The starting design was an 85-residue minibinder that laid its second and third helices against an aspartyl-phosphate phosphatase of the Spo0E family, from Bacillaceae. All structures and binding effects described here were predicted, not measured.

Target sequence: MKEKASYEKQQVQLEKLREKMVSAALTHGIHHPIVLHYSKQVDAKHNLLMEMAKEQKVNSNLTDCQMV

Starting design: PLVRISDSILEKIKRKKSQFSGESSEILSILYKAFKENPEIDIDEIRRMFKVLLKMAPEEEAEEMERVLDEILEEIEEEVKKQNN

Structure prediction before any mutation:
């Protein structure tokens, strides 16, 4: 339960990062260093979400095996 | 190599932009502005820029945005061939 809420929180944060990235690119241009900064944060958050999704699947599978 | 961004490519971006609303339209506005401000640009820089633009798209729109950007990139790559011939 705590991990599902954290995953959803991370998804919301990723969307907010994308919105900031779009706004920065519109204001400063796509080549501005702040856009690169947000792009790296988006990558890091996306990778985190992918790892959390894998852990949720593995933990769910292990729980099922243990109960059987 | 350097690529001269033709008016045809700019018009294609405008047409694609009009087919979207919200963030996808804004993403294509960013691309349009970048090409308008940098009419001669390295193809490797264009590829890097497209990777950044794709990261801006929400997951729900990412596939369509990728398809649009791939179409634009293919036209740009054809322009490179013409300019080298």
């Amino acid at each position: 339960m705590k991990e599902k809420a954290s995953y959803e929180k991370q998804q919301v944060q990723l969307e907010k990062l994308r919105e900031k990235m779009v706004s920065a690119a519109l204001t400063h241009g796509i080549h501005h260093p702040i856009v690169l900064h947000y792009s790296k944060q988006v990558d890091a958050k996306h990778n985190l979400l992918m790892e959390m999704a894998k852990e949720q699947k593995v933990n769910s599978n292990l729980t099922d095996c243990q109960m059987v | 190599p350097l690529v001269r961004i033709s008016d045809s490519i700019l018009e294609k971006i405008k047409r694609k932009k009009s087919q979207f609303s919200g963030e996808s339209s804004e993403i294509l506005s960013i691309l349009y502005k970048a090409f308008k401000e940098n009419p001669e640009i390295d193809i490797d820089e264009i590829r890097r820029m497209f990777k950044v633009l794709l990261k801006m798209a929400p997951e729900e729109e990412a596939e369509e945005m990728e398809r649009v950007l791939d179409e634009i990139l293919e036209e740009i790559e054809e322009e490179v061939k013409k300019q080298n011939n």

Binder Glu26, Ile30, Met49, Val52, Leu53 and Met56 covered a hydrophobic patch formed by target Met21, Val22, Ala25, Leu26 and Ile30. Binder Lys55 made a salt bridge with target Asp43, a hydrogen bond to Ser39 and a backbone hydrogen bond to Arg18. Binder Glu45 hydrogen-bonded to target His31, and binder Glu23 lay near target Glu19.

## Design 1

With Ile30Thr, Glu45Tyr and Leu53Arg, the modelled interface deteriorated sharply, leaving no reliable pose. Binder Ile30 and Leu53 had rested on the hydrophobic patch, which probably suits polar replacements poorly. Binder Glu45, the partner of target His31, changed too, so no single mutation can be blamed.

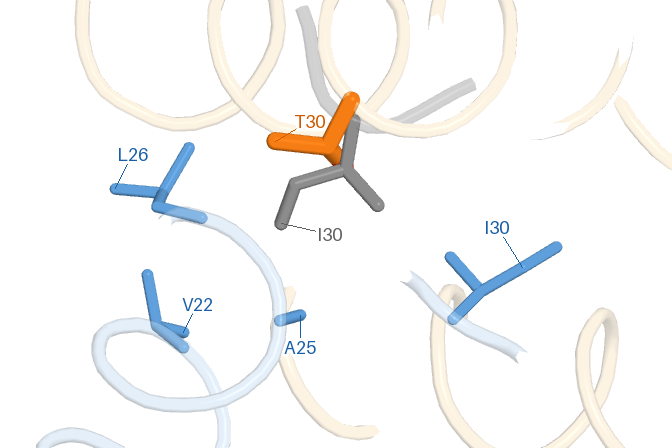
Ile30Thr is shown with the old side chain gray, the new one orange, and target Val22, Ala25, Leu26 and Ile30 blue. Here and below, any dashes link polar atoms that lie close in one sampled model; only those that persist from model to model count as bonds in the text.

## Design 2

Glu23Asp, Asn38Tyr, Ile41Val and Glu45Pro made the modelled interface much worse. The binder could not be placed with confidence. Proline cannot reproduce the glutamate's hydrogen bond to target His31 and may have distorted helix 3, though its effect was not isolated.

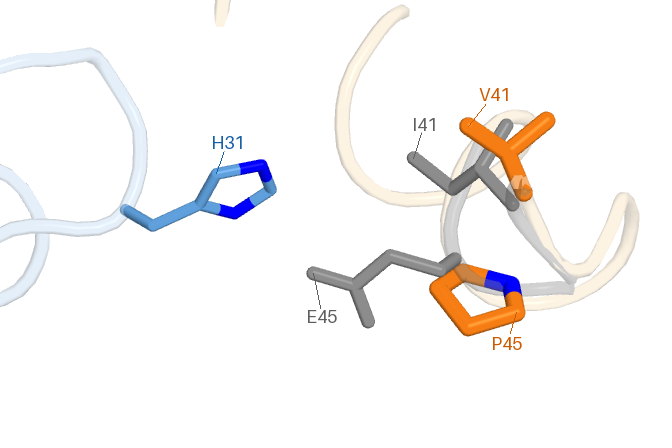
Glu45Pro and Ile41Val are overlaid on the earlier pose, with target His31.

## Design 3

Ser29Gln improved the modelled interface, and this design became the current lead. The serine in helix 2 had only grazed target Leu26, whereas glutamine packed against it. The longer side chain apparently covered more of the patch.

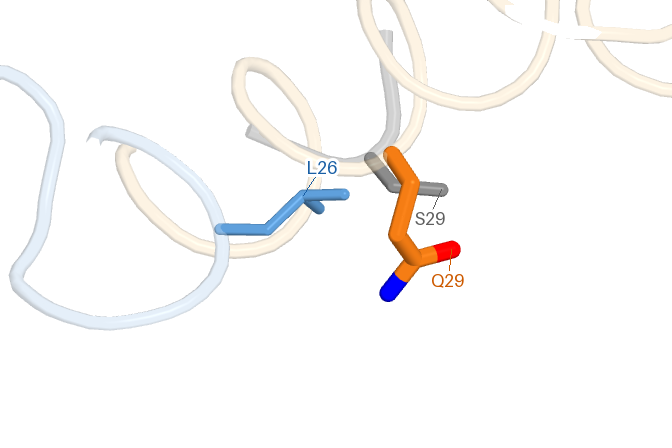
Ser29Gln appears with target Leu26.

## Design 4

Tyr32Glu, Ile41Lys and Asp70Ser together improved the modelled interface and were carried forward. None of the old residues had touched the target consistently, and the new Lys41 only brushed target His31. The contacts do not explain the gain.

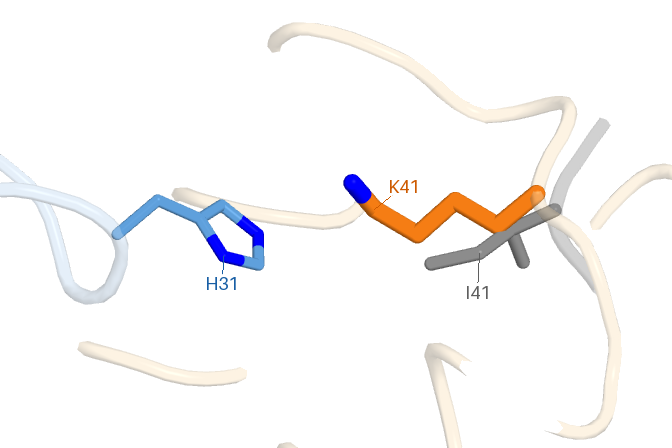
Ile41Lys is shown with target His31.

## Design 5

Under Leu53Phe, Met56Phe, Ala57Pro and Glu59Asn, the modelled interface deteriorated severely, and no dependable pose emerged. In the current lead, binder Leu53 contacted target Ile30, binder Met56 lay against target Met21 and Val22, and binder Glu59 formed a salt bridge with target Arg18. Crowding by the rings, a constrained loop or the lost charge could each have contributed.

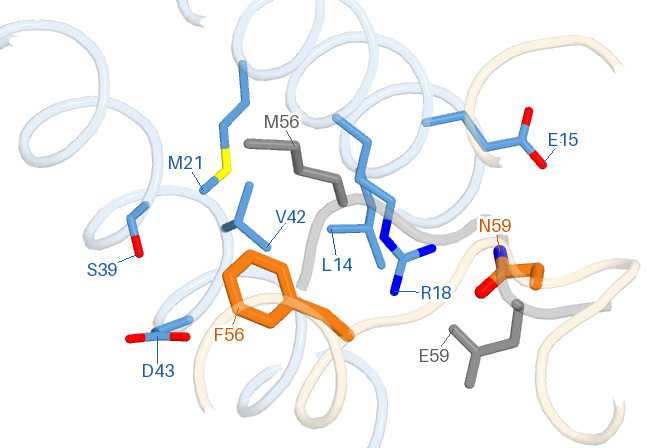
Met56Phe and Glu59Asn are overlaid on the earlier pose, with target residues including Glu15, Arg18 and Met21.

## Design 6

Lys55Asp alone caused a large deterioration in the modelled interface, leaving the binder's placement uncertain. The lysine had reached from helix 3 to target Ser39 and Asp43. Aspartate is shorter and negative, so it probably forfeited those side-chain bonds and repelled Asp43.

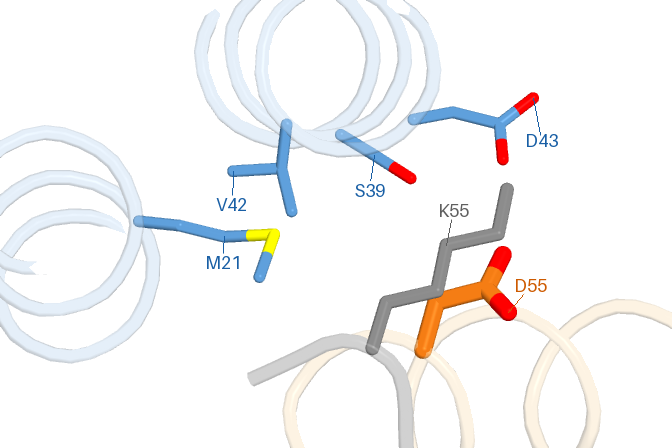
Lys55Asp appears with target Met21, Ser39, Val42 and Asp43.

## Design 7

With Glu23Ser the modelled interface improved, giving a new current lead. Serine made no lasting target contact, but it removed a negative charge near target Glu19, which probably relieved repulsion. Binder Met56 also gained contact with target Ile30.

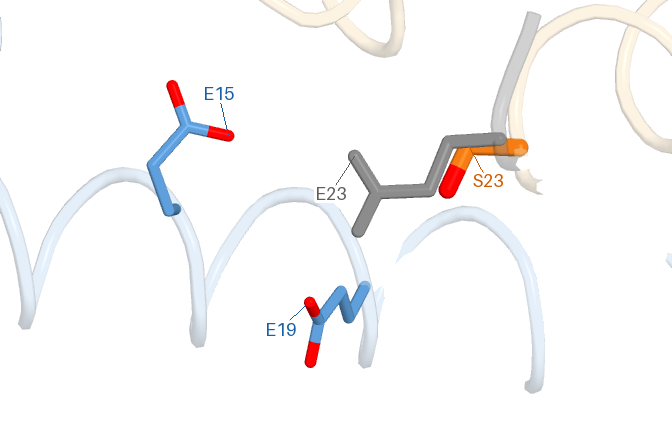
Glu23Ser is shown with target Glu15 and Glu19.

## Design 8

Glu26Lys left the modelled interface essentially unchanged and was not kept. Both side chains lay against target Val22 and Leu26, suggesting that this helix 2 position relied on its hydrocarbon stem more than its charge.

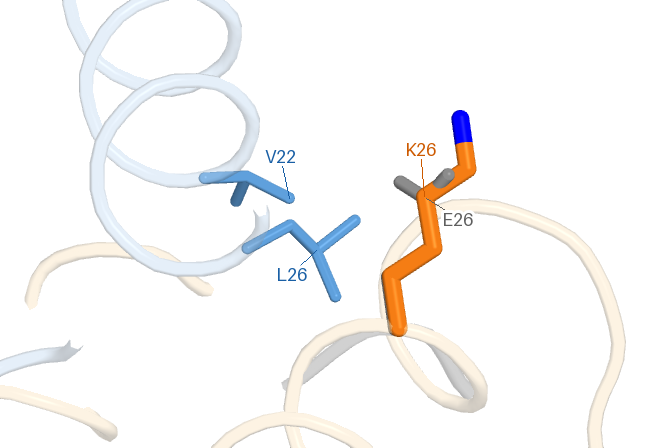
Glu26Lys appears with target Val22 and Leu26.

## Design 9

Combining Lys14Arg, Lys33Asn, Lys41Glu and Val52Leu improved the modelled interface, and all four entered the current lead. Binder Val52 had by then packed only against target Ile30, while leucine also reached Met21, a plausible but unisolated source of the gain. The other new residues made no persistent contact. Elsewhere, binder Glu59 gained a backbone hydrogen bond to target Glu15, and binder Glu45 lost its packing against target His31.

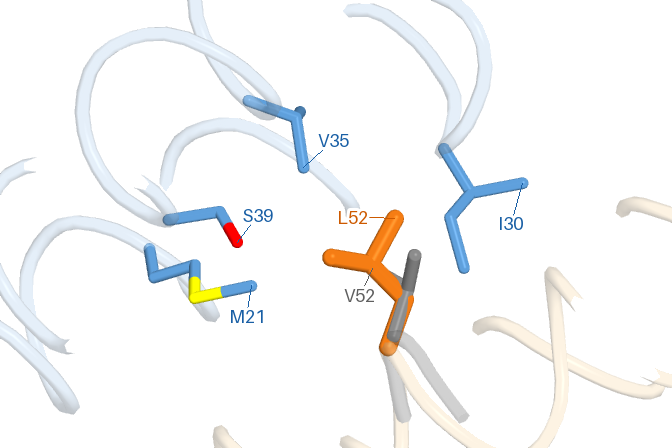
Val52Leu is shown with target Met21, Ile30, Val35 and Ser39.

## Design 10

Ile30Met, Glu41Tyr, Met49Arg and Lys55Arg brought a steep deterioration of the modelled interface, with no trustworthy pose. Binder Met49 had packed against target Ile30, where a charge would probably be unwelcome. Reshaping binder Ile30 on the patch, or Lys55 opposite target Asp43, may also have hurt.

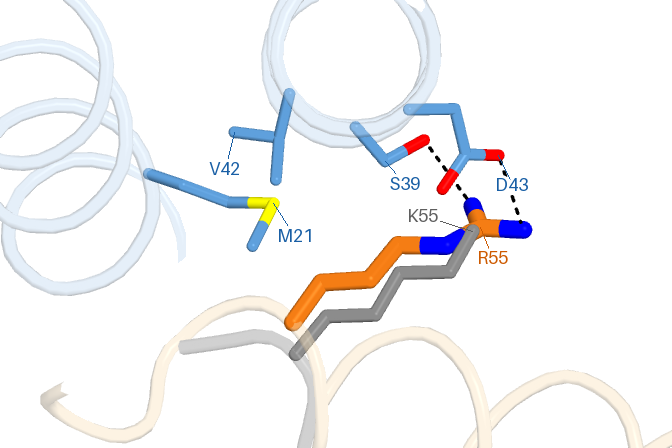
Lys55Arg appears with target Met21, Ser39, Val42 and Asp43.

## Design 11

With Glu26Lys, Lys36Arg and Asp42Ser, the modelled interface deteriorated. Binder position 26 kept its packing, and the other two had no stable target contact before or after. Binder Glu59 lost both its backbone hydrogen bond and its like-charge approach to target Glu15. Since Glu26Lys alone had been neutral, the other mutations or the combination were probably responsible.

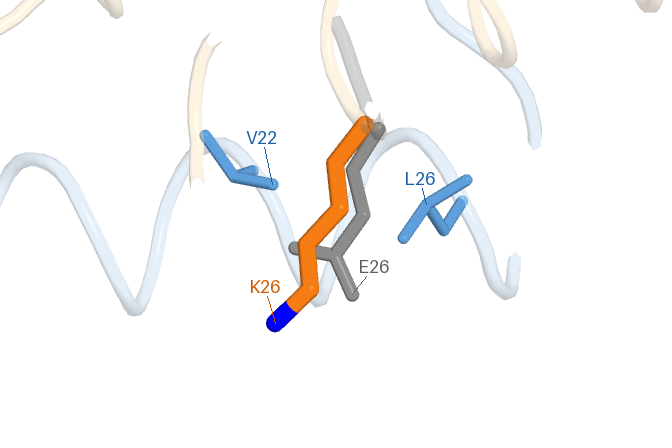
Glu26Lys is drawn with target Val22 and Leu26.

## Design 12

After Glu26Leu, Gln29Asn and Met56His, the modelled interface deteriorated greatly, and the pose became unreliable. All three original residues had covered the patch. Histidine may have been too polar and rigid against target Met21, Val22 and Ile30, and asparagine too short for target Leu26, but their effects were not separated.

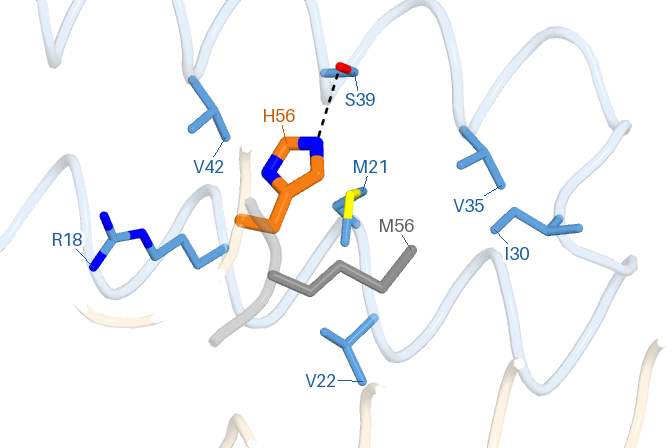
Met56His appears with target residues including Met21, Val22 and Ile30.

## Design 13

Glu26Arg, Met49His, Leu52Ile and Lys55Ile worsened the modelled interface. Binder Ile55 packed against target Met21, Ser39 and Val42 but lacked lysine's bonds to Ser39 and Asp43. Binder Met56 lost contact with target Ile30, as did binder Glu59 with target Glu15. Retained packing at binder positions 49 and 52, and a new salt bridge from Arg26 to target Glu19, apparently could not compensate.

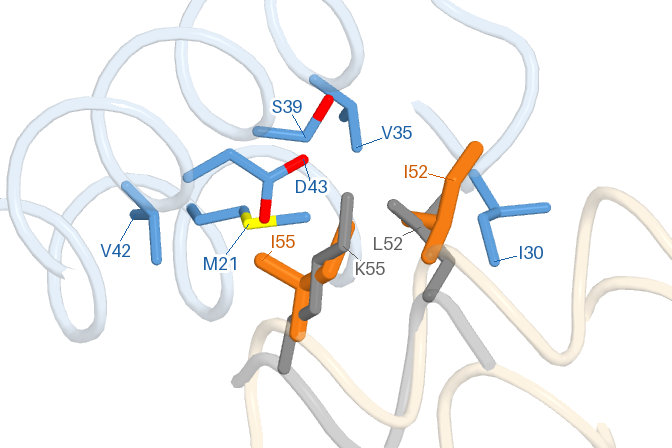
Lys55Ile and Leu52Ile are shown with target residues including Met21, Ile30, Ser39 and Asp43.

## Design 14

Glu26Lys, now tried alone on the current lead, made no appreciable difference to the modelled interface and was dropped. Packing against target Val22 and Leu26 again survived the charge reversal.

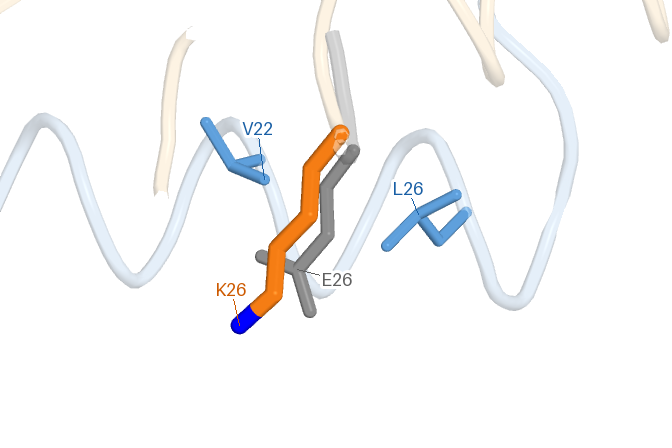
Glu26Lys is shown beside target Val22 and Leu26.

## Design 15

With Glu37Ala the modelled interface held level, and the current lead stayed. Neither side chain at this helix 2 position consistently engaged the target.

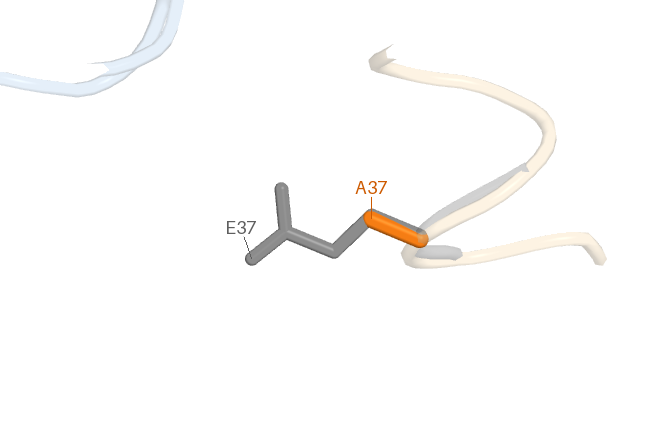
Glu37Ala is shown, with no target residue near enough to draw.

## Design 16

Glu66Gly had little effect on the modelled interface and was not adopted. This helix 4 position lay outside the interface, and glycine's tendency to loosen helices carried no evident cost.

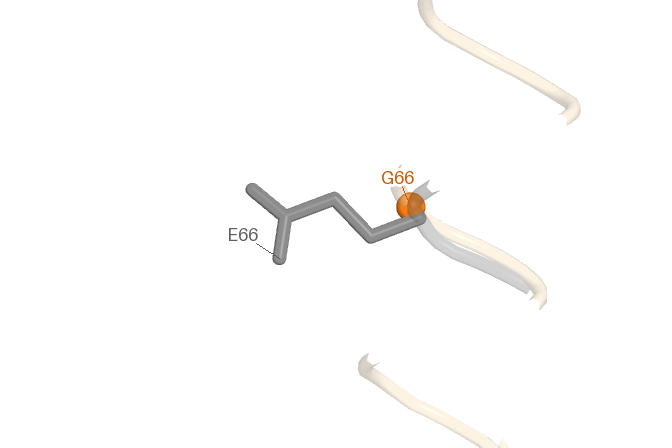
Glu66Gly appears with no target residue in range.

## Design 17

Leu2Pro caused the modelled interface to deteriorate. Neither residue made regular contact with the target, so contacts offer no explanation. Proline may have disturbed the binder's first strand.

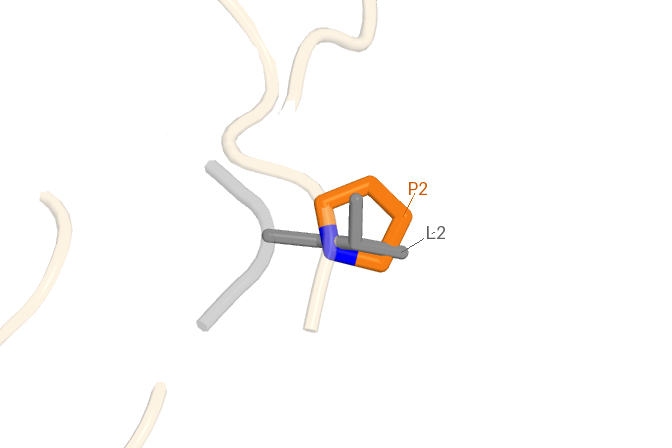
Leu2Pro is drawn without any nearby target residue.

## Design 18

Phe50Ile left the modelled interface about where it was and was not retained. Neither residue at this helix 3 position engaged the target steadily. Binder Met56 lost its contact with target Ile30, suggesting that this contact was dispensable.

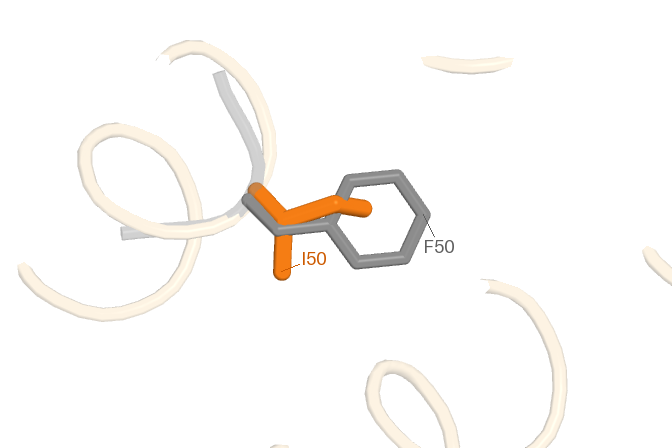
Phe50Ile is shown, with the target too distant to draw.

## The final design

Design 9 was the best overall, with a confidently modelled interface greatly improved over the start. It carried Lys14Arg, Glu23Ser, Ser29Gln, Tyr32Glu, Lys33Asn, Ile41Glu, Val52Leu and Asp70Ser.

Final sequence: PLVRISDSILEKIRRKKSQFSGSSSEILQILENAFKENPEEDIDEIRRMFKLLLKMAPEEEAEEMERVLSEILEEIEEEVKKQNN

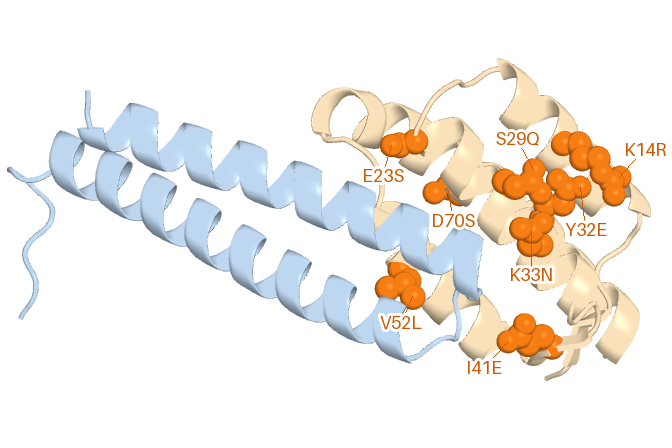
The final complex is shown with the target pale blue, the binder pale orange and side chains that differ from the start as orange spheres.

The predictions favored covering target Met21, Val22, Ala25, Leu26 and Ile30 with nonaromatic hydrophobic side chains, here binder Ile30, Met49, Leu52, Leu53 and Met56. Designs with polar, charged or aromatic replacements in this group fared worse, although each carried several mutations. Beside it, the predictions favored side chains long enough to reach target Leu26: glutamine at binder position 29, and either glutamate or lysine at 26.

Around the patch, they favored lysine at binder position 55 to meet target Ser39 and Asp43, and a small neutral residue at binder position 23, near target Glu19. The best design also held target Arg18 through backbone hydrogen bonds with binder Lys55 and Ala57 and a salt bridge with Glu59. The models argued most clearly against acidic residues at binder positions 55 and 23, and also against proline at position 2, even though it lay away from the target.